# Antibody Fv designs against a bacterial DUF1093 domain-containing protein

Target sequence: MAFTYTNSKGNTYVLHSRQTTLKNGTQQTIYFFAKEAKEGALDAVPPGYEVAESKNGLPVLKKVQK

Starting Fv, with heavy (HC) and light (LC) chains each numbered sequentially: VH: QVQLQESGPGLVKPSETLSLTCTVSGGSDDIGFYYWGWIRQPPGKGLEWIGSILAAGYAYYNPSLKSRVTISVDTSKNQFSLKMNSMTAADTAVYYCARARLGRGGIVSFIGRSEFQYWGQGTLVTVSS VL: QSALTQPPSVSGAPGQRVAISCTGSSAIIGDDNDVHWYQQLPRTAPKLLIYGNDERPSGVPDRFSGSQSGTSASLVITGLQPEDEADYFCQSYDDSLDRQVFGTGTKVTVL

A model of the two together, with the target as the first chain:
């Protein structure tokens, strides 16, 4: 079941990731929100991150500060 | 200062394939925190987004053009490219490449929603029978 | 087809205020998506003028301002200058089609 976030305006988003291998062999994960589930939908927020809202309510991932 | 430069043919025959390259120079920012777009403007008309690509190779296309457009990236050359099949007179336009920020702060993604901060000078492509 | 609609033209005398509207469906502006604005001088590439509804990049004069409310966004130019004569485009994201959308464009004429 995909993780969903409902913002302060009542709009619901699905969290996604995509994986890639850079030319140096390093793996990189890219996270994004979309209004519909697409390939790469996640069932939870990744460890070390929390959901925050932009000024206009768009959800974004933010690293948890220590 | 980031600079973008389009290169490719100025004239394409109907039904043939357009190939353009955008060369990126300047700047010290991590290329992985940006996405790179192609936008076109028919003479005297408005702007149309063609598509964008992440440095990781994921491309996103305008649905109206998706069937005939491919965008690719070569990070070793700081280049990204546009290929558009089956050109017609309606495709005559100035073609721009541009850079948009993927996110700000921590790992924050706005795929497809950020502004195009830097633009190339544009290159006119004419499709002539 | 639903797009971001702008007036085709607006005009003003030097020193005056002009406003440019950018109107879309709730799937474009009436949602969480930001509106960005570009200035395009004759025979040049577009230049980012306002991003995130109301933020100015470094180097853009404070006589340019943006706002968003409901399904509409607005670019305001105060203290109109002859060099402001240009085309202006809004831009946002269409959630229903997963695409970036530019407005129809507005020609600003300085009288």
């Amino acid at each position: 079941m995909a993780f969903t976030y409902t913002n302060s305006k009542g709009n619901t988003y699905v969290l996604h990731s995509r994986q890639t291998t850079l030319k140096n062999g390093t793996q990189q994960t890219i996270y994004f929100f979309a209004k519909e589930a697409k390939e790469g939908a996640l069932d939870a927020v990744p460890p070390g991150y929390e959901v925050a809202e932009s000024k206009n309510g768009l959800p974004v991932l933010k690293k948890v500060q220590k | 200062q980031v600079q973008l430069q389009e290169s490719g043919p100025g004239l394409v025959k109907p039904s043939e394939t357009l190939s353009l390259t955008c060369t990126v120079s300047g700047g010290s920012d991590d290329i992985g925190f940006y996405y790179w777009g192609w936008i076109r403007q028919p003479p005297g008309k408005g702007l149309e987004w063609i598509g964008s690509i992440l440095a990781a190779g994921y491309a996103y296309y305008n649905p109206s053009l998706k069937s005939r457009v491919t965008i690719s990236v070569d990070t070793s050359k700081n280049q990204f490219s546009l290929k558009m099949n089956s050109m017609t007179a309606a495709d005559t336009a100035v073609y721009y490449c541009a850079r948009a920020r993927l996110g700000r702060g921590g790992i924050v993604s706005f795929i497809g929603r950020s502004e195009f901060q830097y633009w190339g000078q544009g290159t006119l492509v004419t499709v002539s029978s | 087809q639903s797009a971001l609609t702008q007036p085709p033209s607006v005009s003003g005398a030097p020193g005056q205020r002009v406003a440019i509207s950018c109107t879309g469906s709730s799937a474009i502006i009436g949602d969480d998506n930001d509106v960005h604005w570009y200035q395009q001088l004759p025979r040049t590439a577009p230049k980012l003028l306002i991003y995130g509804n109301d933020e100015r990049p470094s180097g853009v004069p404070d006589r340019f301002s943006g706002s968003q409310s409901g399904t509409s966004a607005s670019l305001v130019i105060t203290g109109l200058q002859p060099e402001d004569e240009a085309d202006y485009f809004c831009q946002s994201y269409d959630d229903s089609l997963d695409r970036q959308v530019f407005g129809t464009g507005t020609k600003v004429t300085v009288l």

All structures and binding outcomes here were computed, not measured.

## The CDR loops of both chains

The first design put tyrosine in place of HC Ile107 and glutamine in place of LC Asp32. The isoleucine had rested against target Tyr49. The aspartate had hydrogen-bonded to target Asn7, Asn11, Tyr13 and Asn56, paired with Lys9 and lain against Leu58. With both mutations, predicted engagement was impaired, and the starting Fv remained the current lead. No reliable pose emerged, so neither mutation could be singled out.

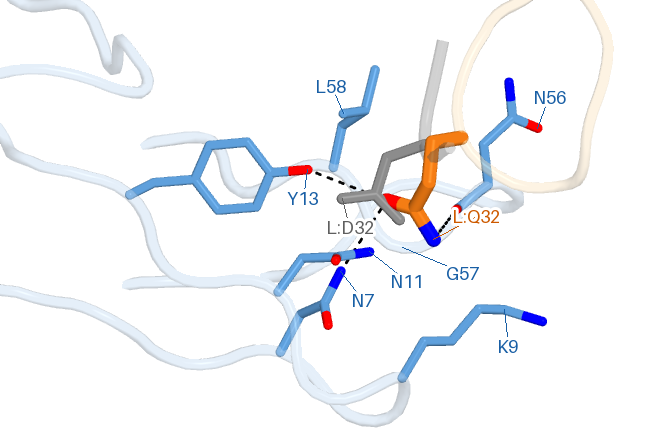
Glutamine in place of LC Asp32 near target Asn7, Lys9, Asn11 and Tyr13, with the old side chain gray, the new one orange and target residues blue. Each close-up shows one of several predicted models, with close polar atoms joined by dashes; the text goes by what most predictions agree on, which may be fewer bonds.

Next came phenylalanine in place of HC Tyr60 and aspartate in place of HC Gly105, neither original residue having held a steady contact. This variant was predicted to engage more strongly and became the current lead. Phe60 made no lasting contact, and Asp105 only grazed target Lys62. The pose shifted, however: HC Gly106 formed a backbone hydrogen bond with target Lys63, HC Ile107 moved from target Tyr49 to Val60, and HC Val108 took over at Tyr49. The gain may have come from this reseating of CDR-H3.

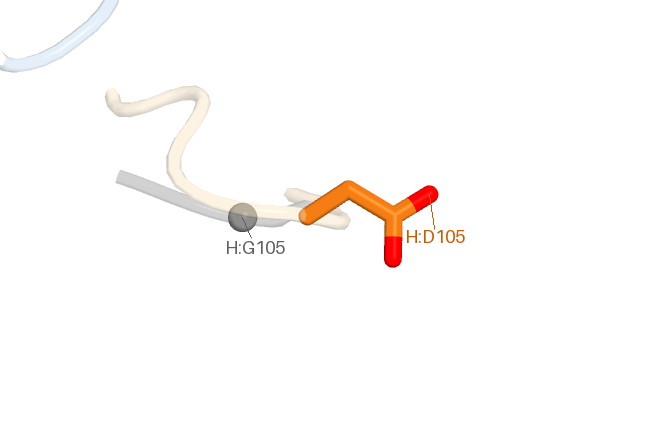
Aspartate in place of HC Gly105, with no target residue near enough to be drawn.

Isoleucine in place of HC Gly106 altered the residue bonded to the backbone of target Lys63. With it, the binder was expected to underperform the current lead. Ile106 found no stable contact and the pose moved. HC Asp30 reached target Leu22 and Lys23, but CDR-H3 lost contacts with target Tyr49, Val60 and Leu61. A branched side chain probably restricted a loop that relied on glycine's flexibility.

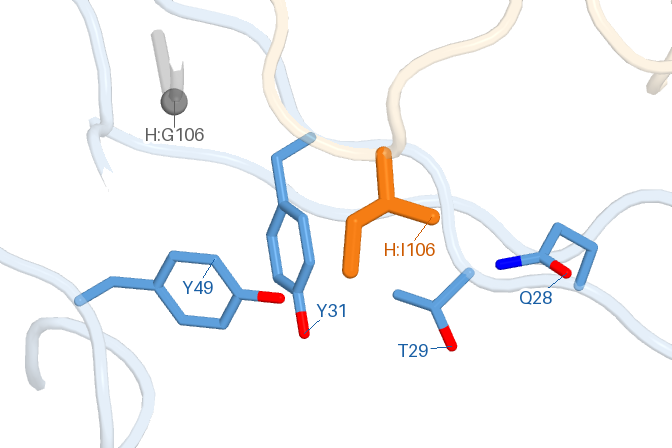
Isoleucine in place of HC Gly106 with target Gln28, Thr29, Tyr31 and Tyr49, the old binder overlaid on the new pose.

The following design had glutamate in place of LC Asp31, which hydrogen-bonded to target Lys9 and Asn11, and arginine in place of LC Glu55, which paired with target Lys55. Modelled engagement declined, and the pair was dropped. Glu31 kept its bonds and added a salt bridge to target Lys35, while Arg55 lost contact. Placing a positive charge near a lysine was the likelier cost, though it was not tested alone.

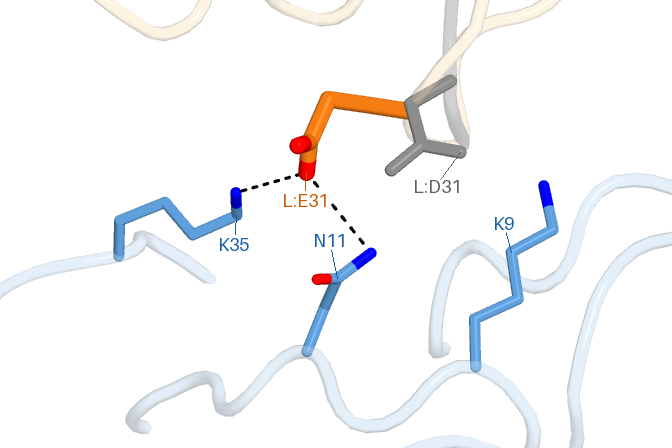
Glutamate in place of LC Asp31 with target Lys9, Asn11 and Lys35.

Phenylalanine in place of HC Tyr58 came with isoleucine in place of HC Val108. The tyrosine had lain against target Arg18 and Ile30, and the valine against target Tyr49 and Leu61. The variant was predicted to engage less strongly than the current lead. Phe58 retained only Arg18. Ile108 kept a backbone bond to Leu61 but packed against target Tyr31 instead, and neighboring HC Ser109 lost its contacts with both. Even conservative changes apparently disturbed a close fit.

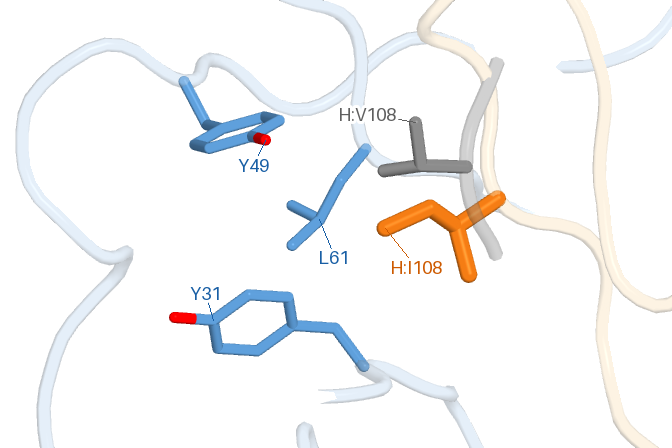
Isoleucine in place of HC Val108 with target Tyr31, Tyr49 and Leu61.

## CDR-L1 and the target's N-terminal strands

Tyrosine in place of LC Asp32 was tried alone. In the current lead, the aspartate bonded to target Asn7, Asn11 and Tyr13, paired with Lys9, and sat against Gly57 and Leu58. With tyrosine, the binder was expected to fall far behind, and no dependable pose was found. A large neutral ring presumably could not replace a compact carboxylate among these hydrogen-bond donors.

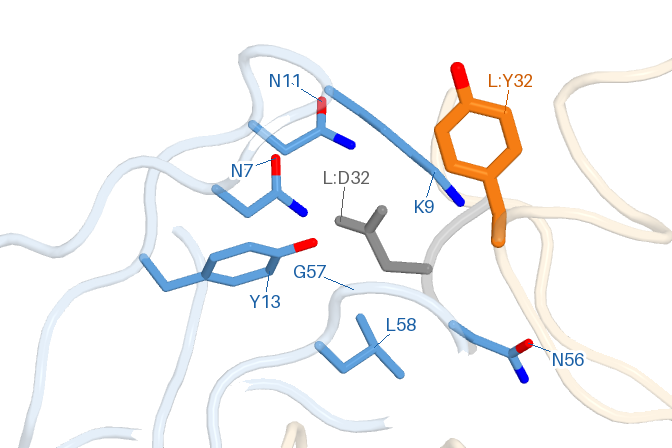
Tyrosine in place of LC Asp32 with target Asn7, Lys9, Asn11, Tyr13 and Leu58.

Glycine in place of that same LC Asp32 was combined with leucine in place of LC Ile28, which had no steady target contact. Predicted engagement was severely impaired, and the model settled on no pose. Glycine could hardly crowd the site, which pointed to the missing carboxylate, although Leu28 may have contributed.

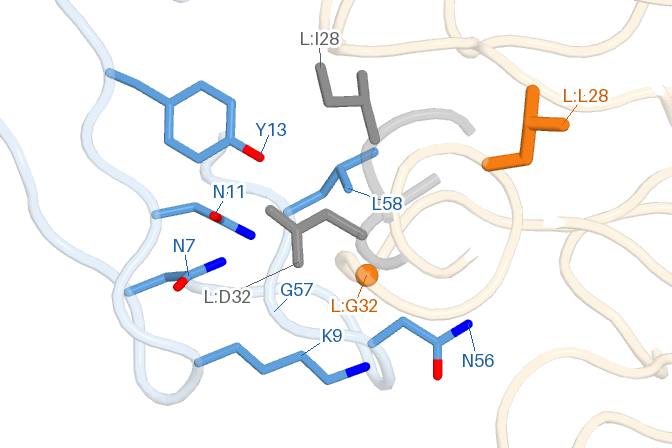
Glycine in place of LC Asp32 and leucine in place of LC Ile28, with target Asn7, Lys9, Asn11 and Tyr13.

Another design put leucine in place of LC Asp32, at the center of that polar network, and proline in place of HC Gly106, the partner of target Lys63. It was predicted to engage far less strongly, without a trustworthy pose. Either mutation could have been responsible: leucine has aspartate's branching without its polarity, and proline stiffens the backbone and lacks an amide hydrogen. The current lead was unchanged.

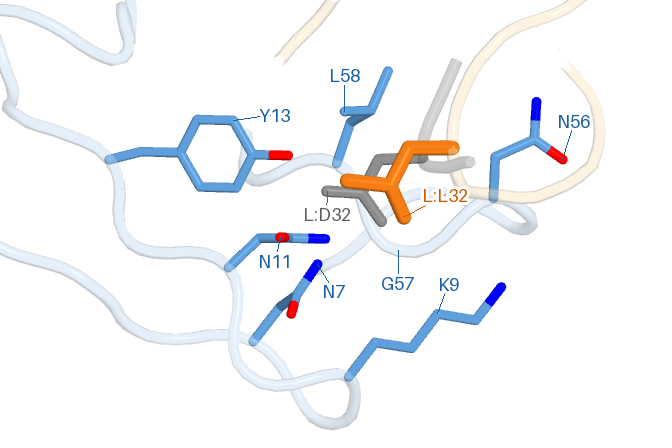
Leucine in place of LC Asp32 with target Asn7, Lys9, Asn11 and Tyr13.

## Around target Lys55, Leu58 and Leu61

Leucine in place of HC Ser109 accompanied tyrosine in place of HC Arg113. The serine had touched target Tyr31 and bonded to the backbone of Leu61. The arginine had bonded to the backbone of target Phe33 and lain against Leu58. With this pair, the binder was expected to trail the current lead badly. The pose was too uncertain to interpret, but losing serine's small hydroxyl or adding a rigid ring could each have disrupted CDR-H3.

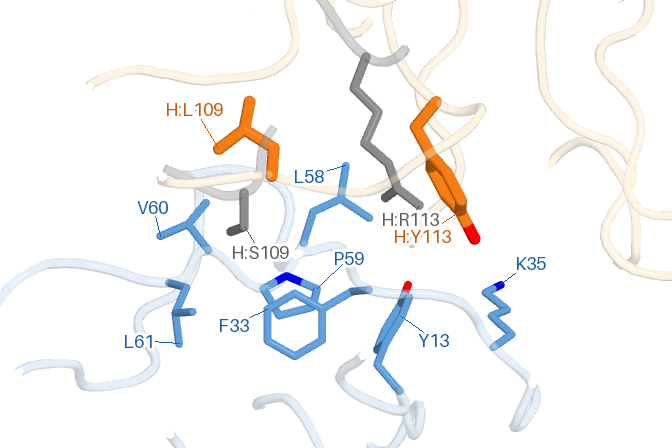
Leucine in place of HC Ser109 and tyrosine in place of HC Arg113, with target Phe33, Leu58 and Leu61.

Histidine in place of LC Glu55 changed only the salt-bridge partner of target Lys55. Predicted engagement weakened, no reliable pose was obtained, and glutamate stayed. Like the earlier arginine, histidine offered no negative charge, suggesting that this pose benefited from an acid here.

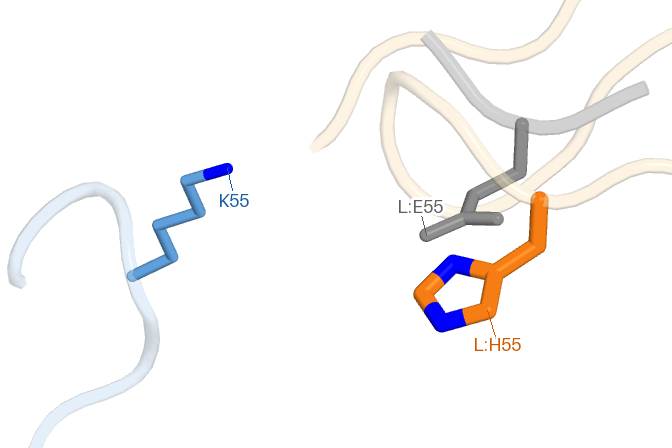
Histidine in place of LC Glu55 with target Lys55.

Glycine in place of HC Asp30, which had no steady contact, was paired with asparagine in place of HC Arg113, the residue touching target Phe33 and Leu58. The variant was predicted to engage more strongly and became the current lead. Asn113 kept only the Leu58 contact, and Gly30 brushed target Lys23. In a shifted pose, HC Gly27 and Asp29 made backbone hydrogen bonds to target Lys23, as did HC Gly32 to target Thr20. These perhaps outweighed lost CDR-H2 packing and the lost bond to target Lys63. Glycine may have let CDR-H1 approach, but neither mutation was isolated.

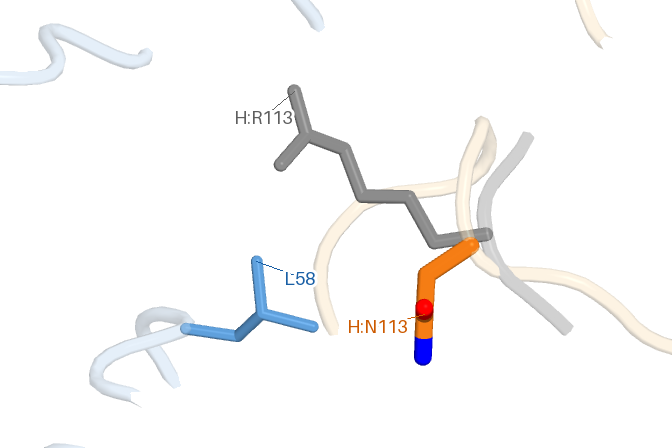
Asparagine in place of HC Arg113 with target Leu58, the old binder overlaid on the new pose.

## CDR-L1, CDR-L2, CDR-H2 and CDR-H3

Leucine in place of LC Asp31, which bonded to target Lys9 and Asn11, came with glutamate in place of LC Asn53, which skimmed target Asn56. The binder was expected to track the current lead closely, and the pair was not kept. Leu31 preserved the backbone bond to Lys9 but lost Asn11, while Glu53 hydrogen-bonded to Asn56. The heavy chain also traded contacts, so gains and losses may have cancelled.

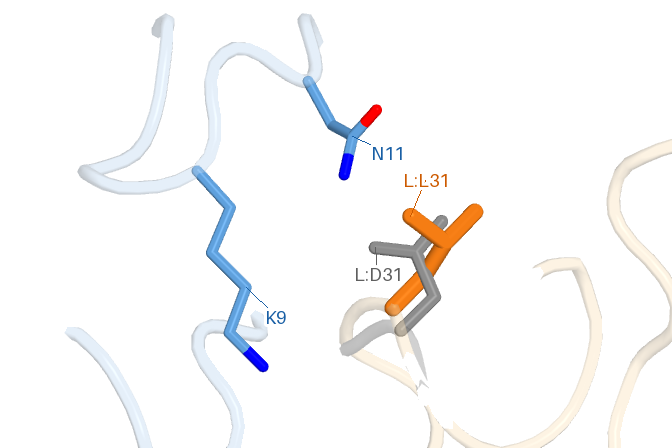
Leucine in place of LC Asp31 with target Lys9 and Asn11.

The next design put threonine in place of HC Ala59, whose backbone bonded to target Lys38, and glutamate in place of HC Arg104, which had no stable contact. Predicted engagement was enhanced, making this the current lead. Thr59 only grazed Lys38, and Glu104 had no steady partner. HC Ile107 regained target Tyr49 and LC Asp32 packed against target Asn11, while HC Tyr58 lost contacts. These changes did not clearly explain the gain.

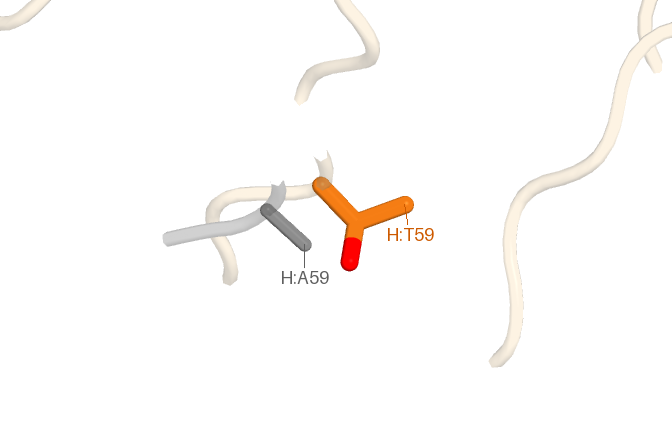
Threonine in place of HC Ala59, with no target residue within drawing range.

Serine in place of HC Ile107 changed a side chain resting against target Tyr49 and Leu61. This variant was predicted to engage less strongly and was set aside. Ser107 made only glancing contact with target Tyr31 and Leu61, and HC Gly106 lost its backbone bond to Tyr31. Hydrophobic packing here probably steadied the loop.

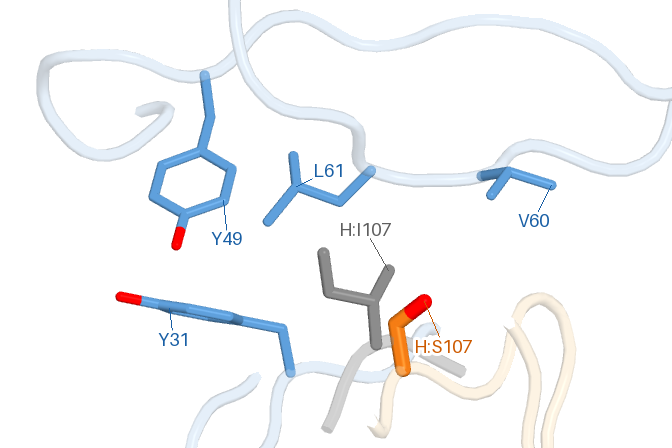
Serine in place of HC Ile107 with target Tyr31, Tyr49, Val60 and Leu61.

Serine in place of HC Gly57 added a side chain at a position that scarcely reached target Arg18. With it, the binder was expected to outbind the current lead, and the mutation was kept. Ser57 hydrogen-bonded to Arg18, and HC Tyr58 packed against that arginine again. A small polar group apparently filled the gap without crowding.

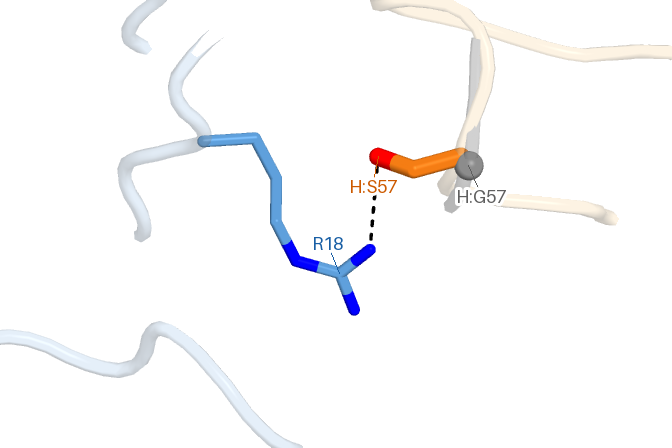
Serine in place of HC Gly57 with target Arg18.

## What the target wants from a binder

That design was the best overall, with a confidently modelled interface and predicted binding far better than the start. Its mutations were all in the HC: Gly30, Ser57, Thr59, Phe60, Glu104, Asp105 and Asn113.

Final sequence: VH: QVQLQESGPGLVKPSETLSLTCTVSGGSDGIGFYYWGWIRQPPGKGLEWIGSILAASYTFYNPSLKSRVTISVDTSKNQFSLKMNSMTAADTAVYYCARARLGEDGIVSFIGNSEFQYWGQGTLVTVSS VL: QSALTQPPSVSGAPGQRVAISCTGSSAIIGDDNDVHWYQQLPRTAPKLLIYGNDERPSGVPDRFSGSQSGTSASLVITGLQPEDEADYFCQSYDDSLDRQVFGTGTKVTVL

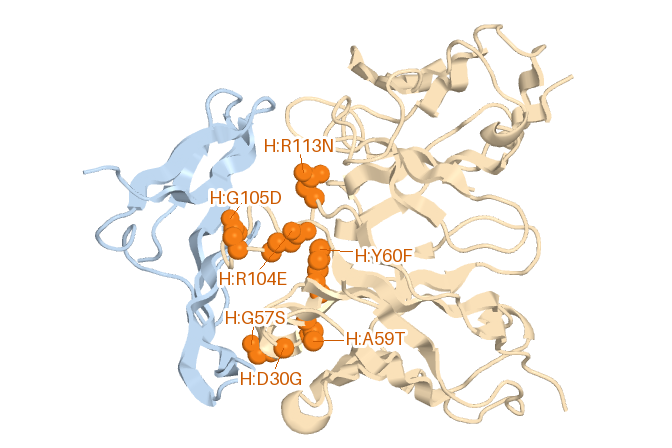
The final complex, target pale blue and binder pale orange, with side chains that differ from the start as orange spheres.

The predictions favored aspartate at LC 32, facing target Asn7, Asn11 and Tyr13. Every design that replaced it lost a reliable pose. They also favored acids near the target's lysines. LC Asp54 and Asp95 paired with target Lys55 and Lys35 in the final model, and designs replacing LC Glu55 fared worse, although its salt bridge was absent from that model.

In CDR-H3, the models favored flexible glycine at HC 106, aliphatic isoleucine at 107, and compact valine and serine at 108 and 109. This stretch and HC Ile111 bonded to the backbone of target Tyr31 and Phe33, while HC Phe110 and Asn113 covered target Leu58. HC Phe33 and Leu54 supplied hydrophobic contact with target Ile30, and a small hydroxyl at HC 57 suited target Arg18.

The predictions argued against bulk at HC 106, a small polar residue at HC 107, and removing the carboxylates at LC 32 or 55. The improvements they favored mostly lay at the interface's margins, leaving LC Asp32 and HC 106 to 111 unchanged.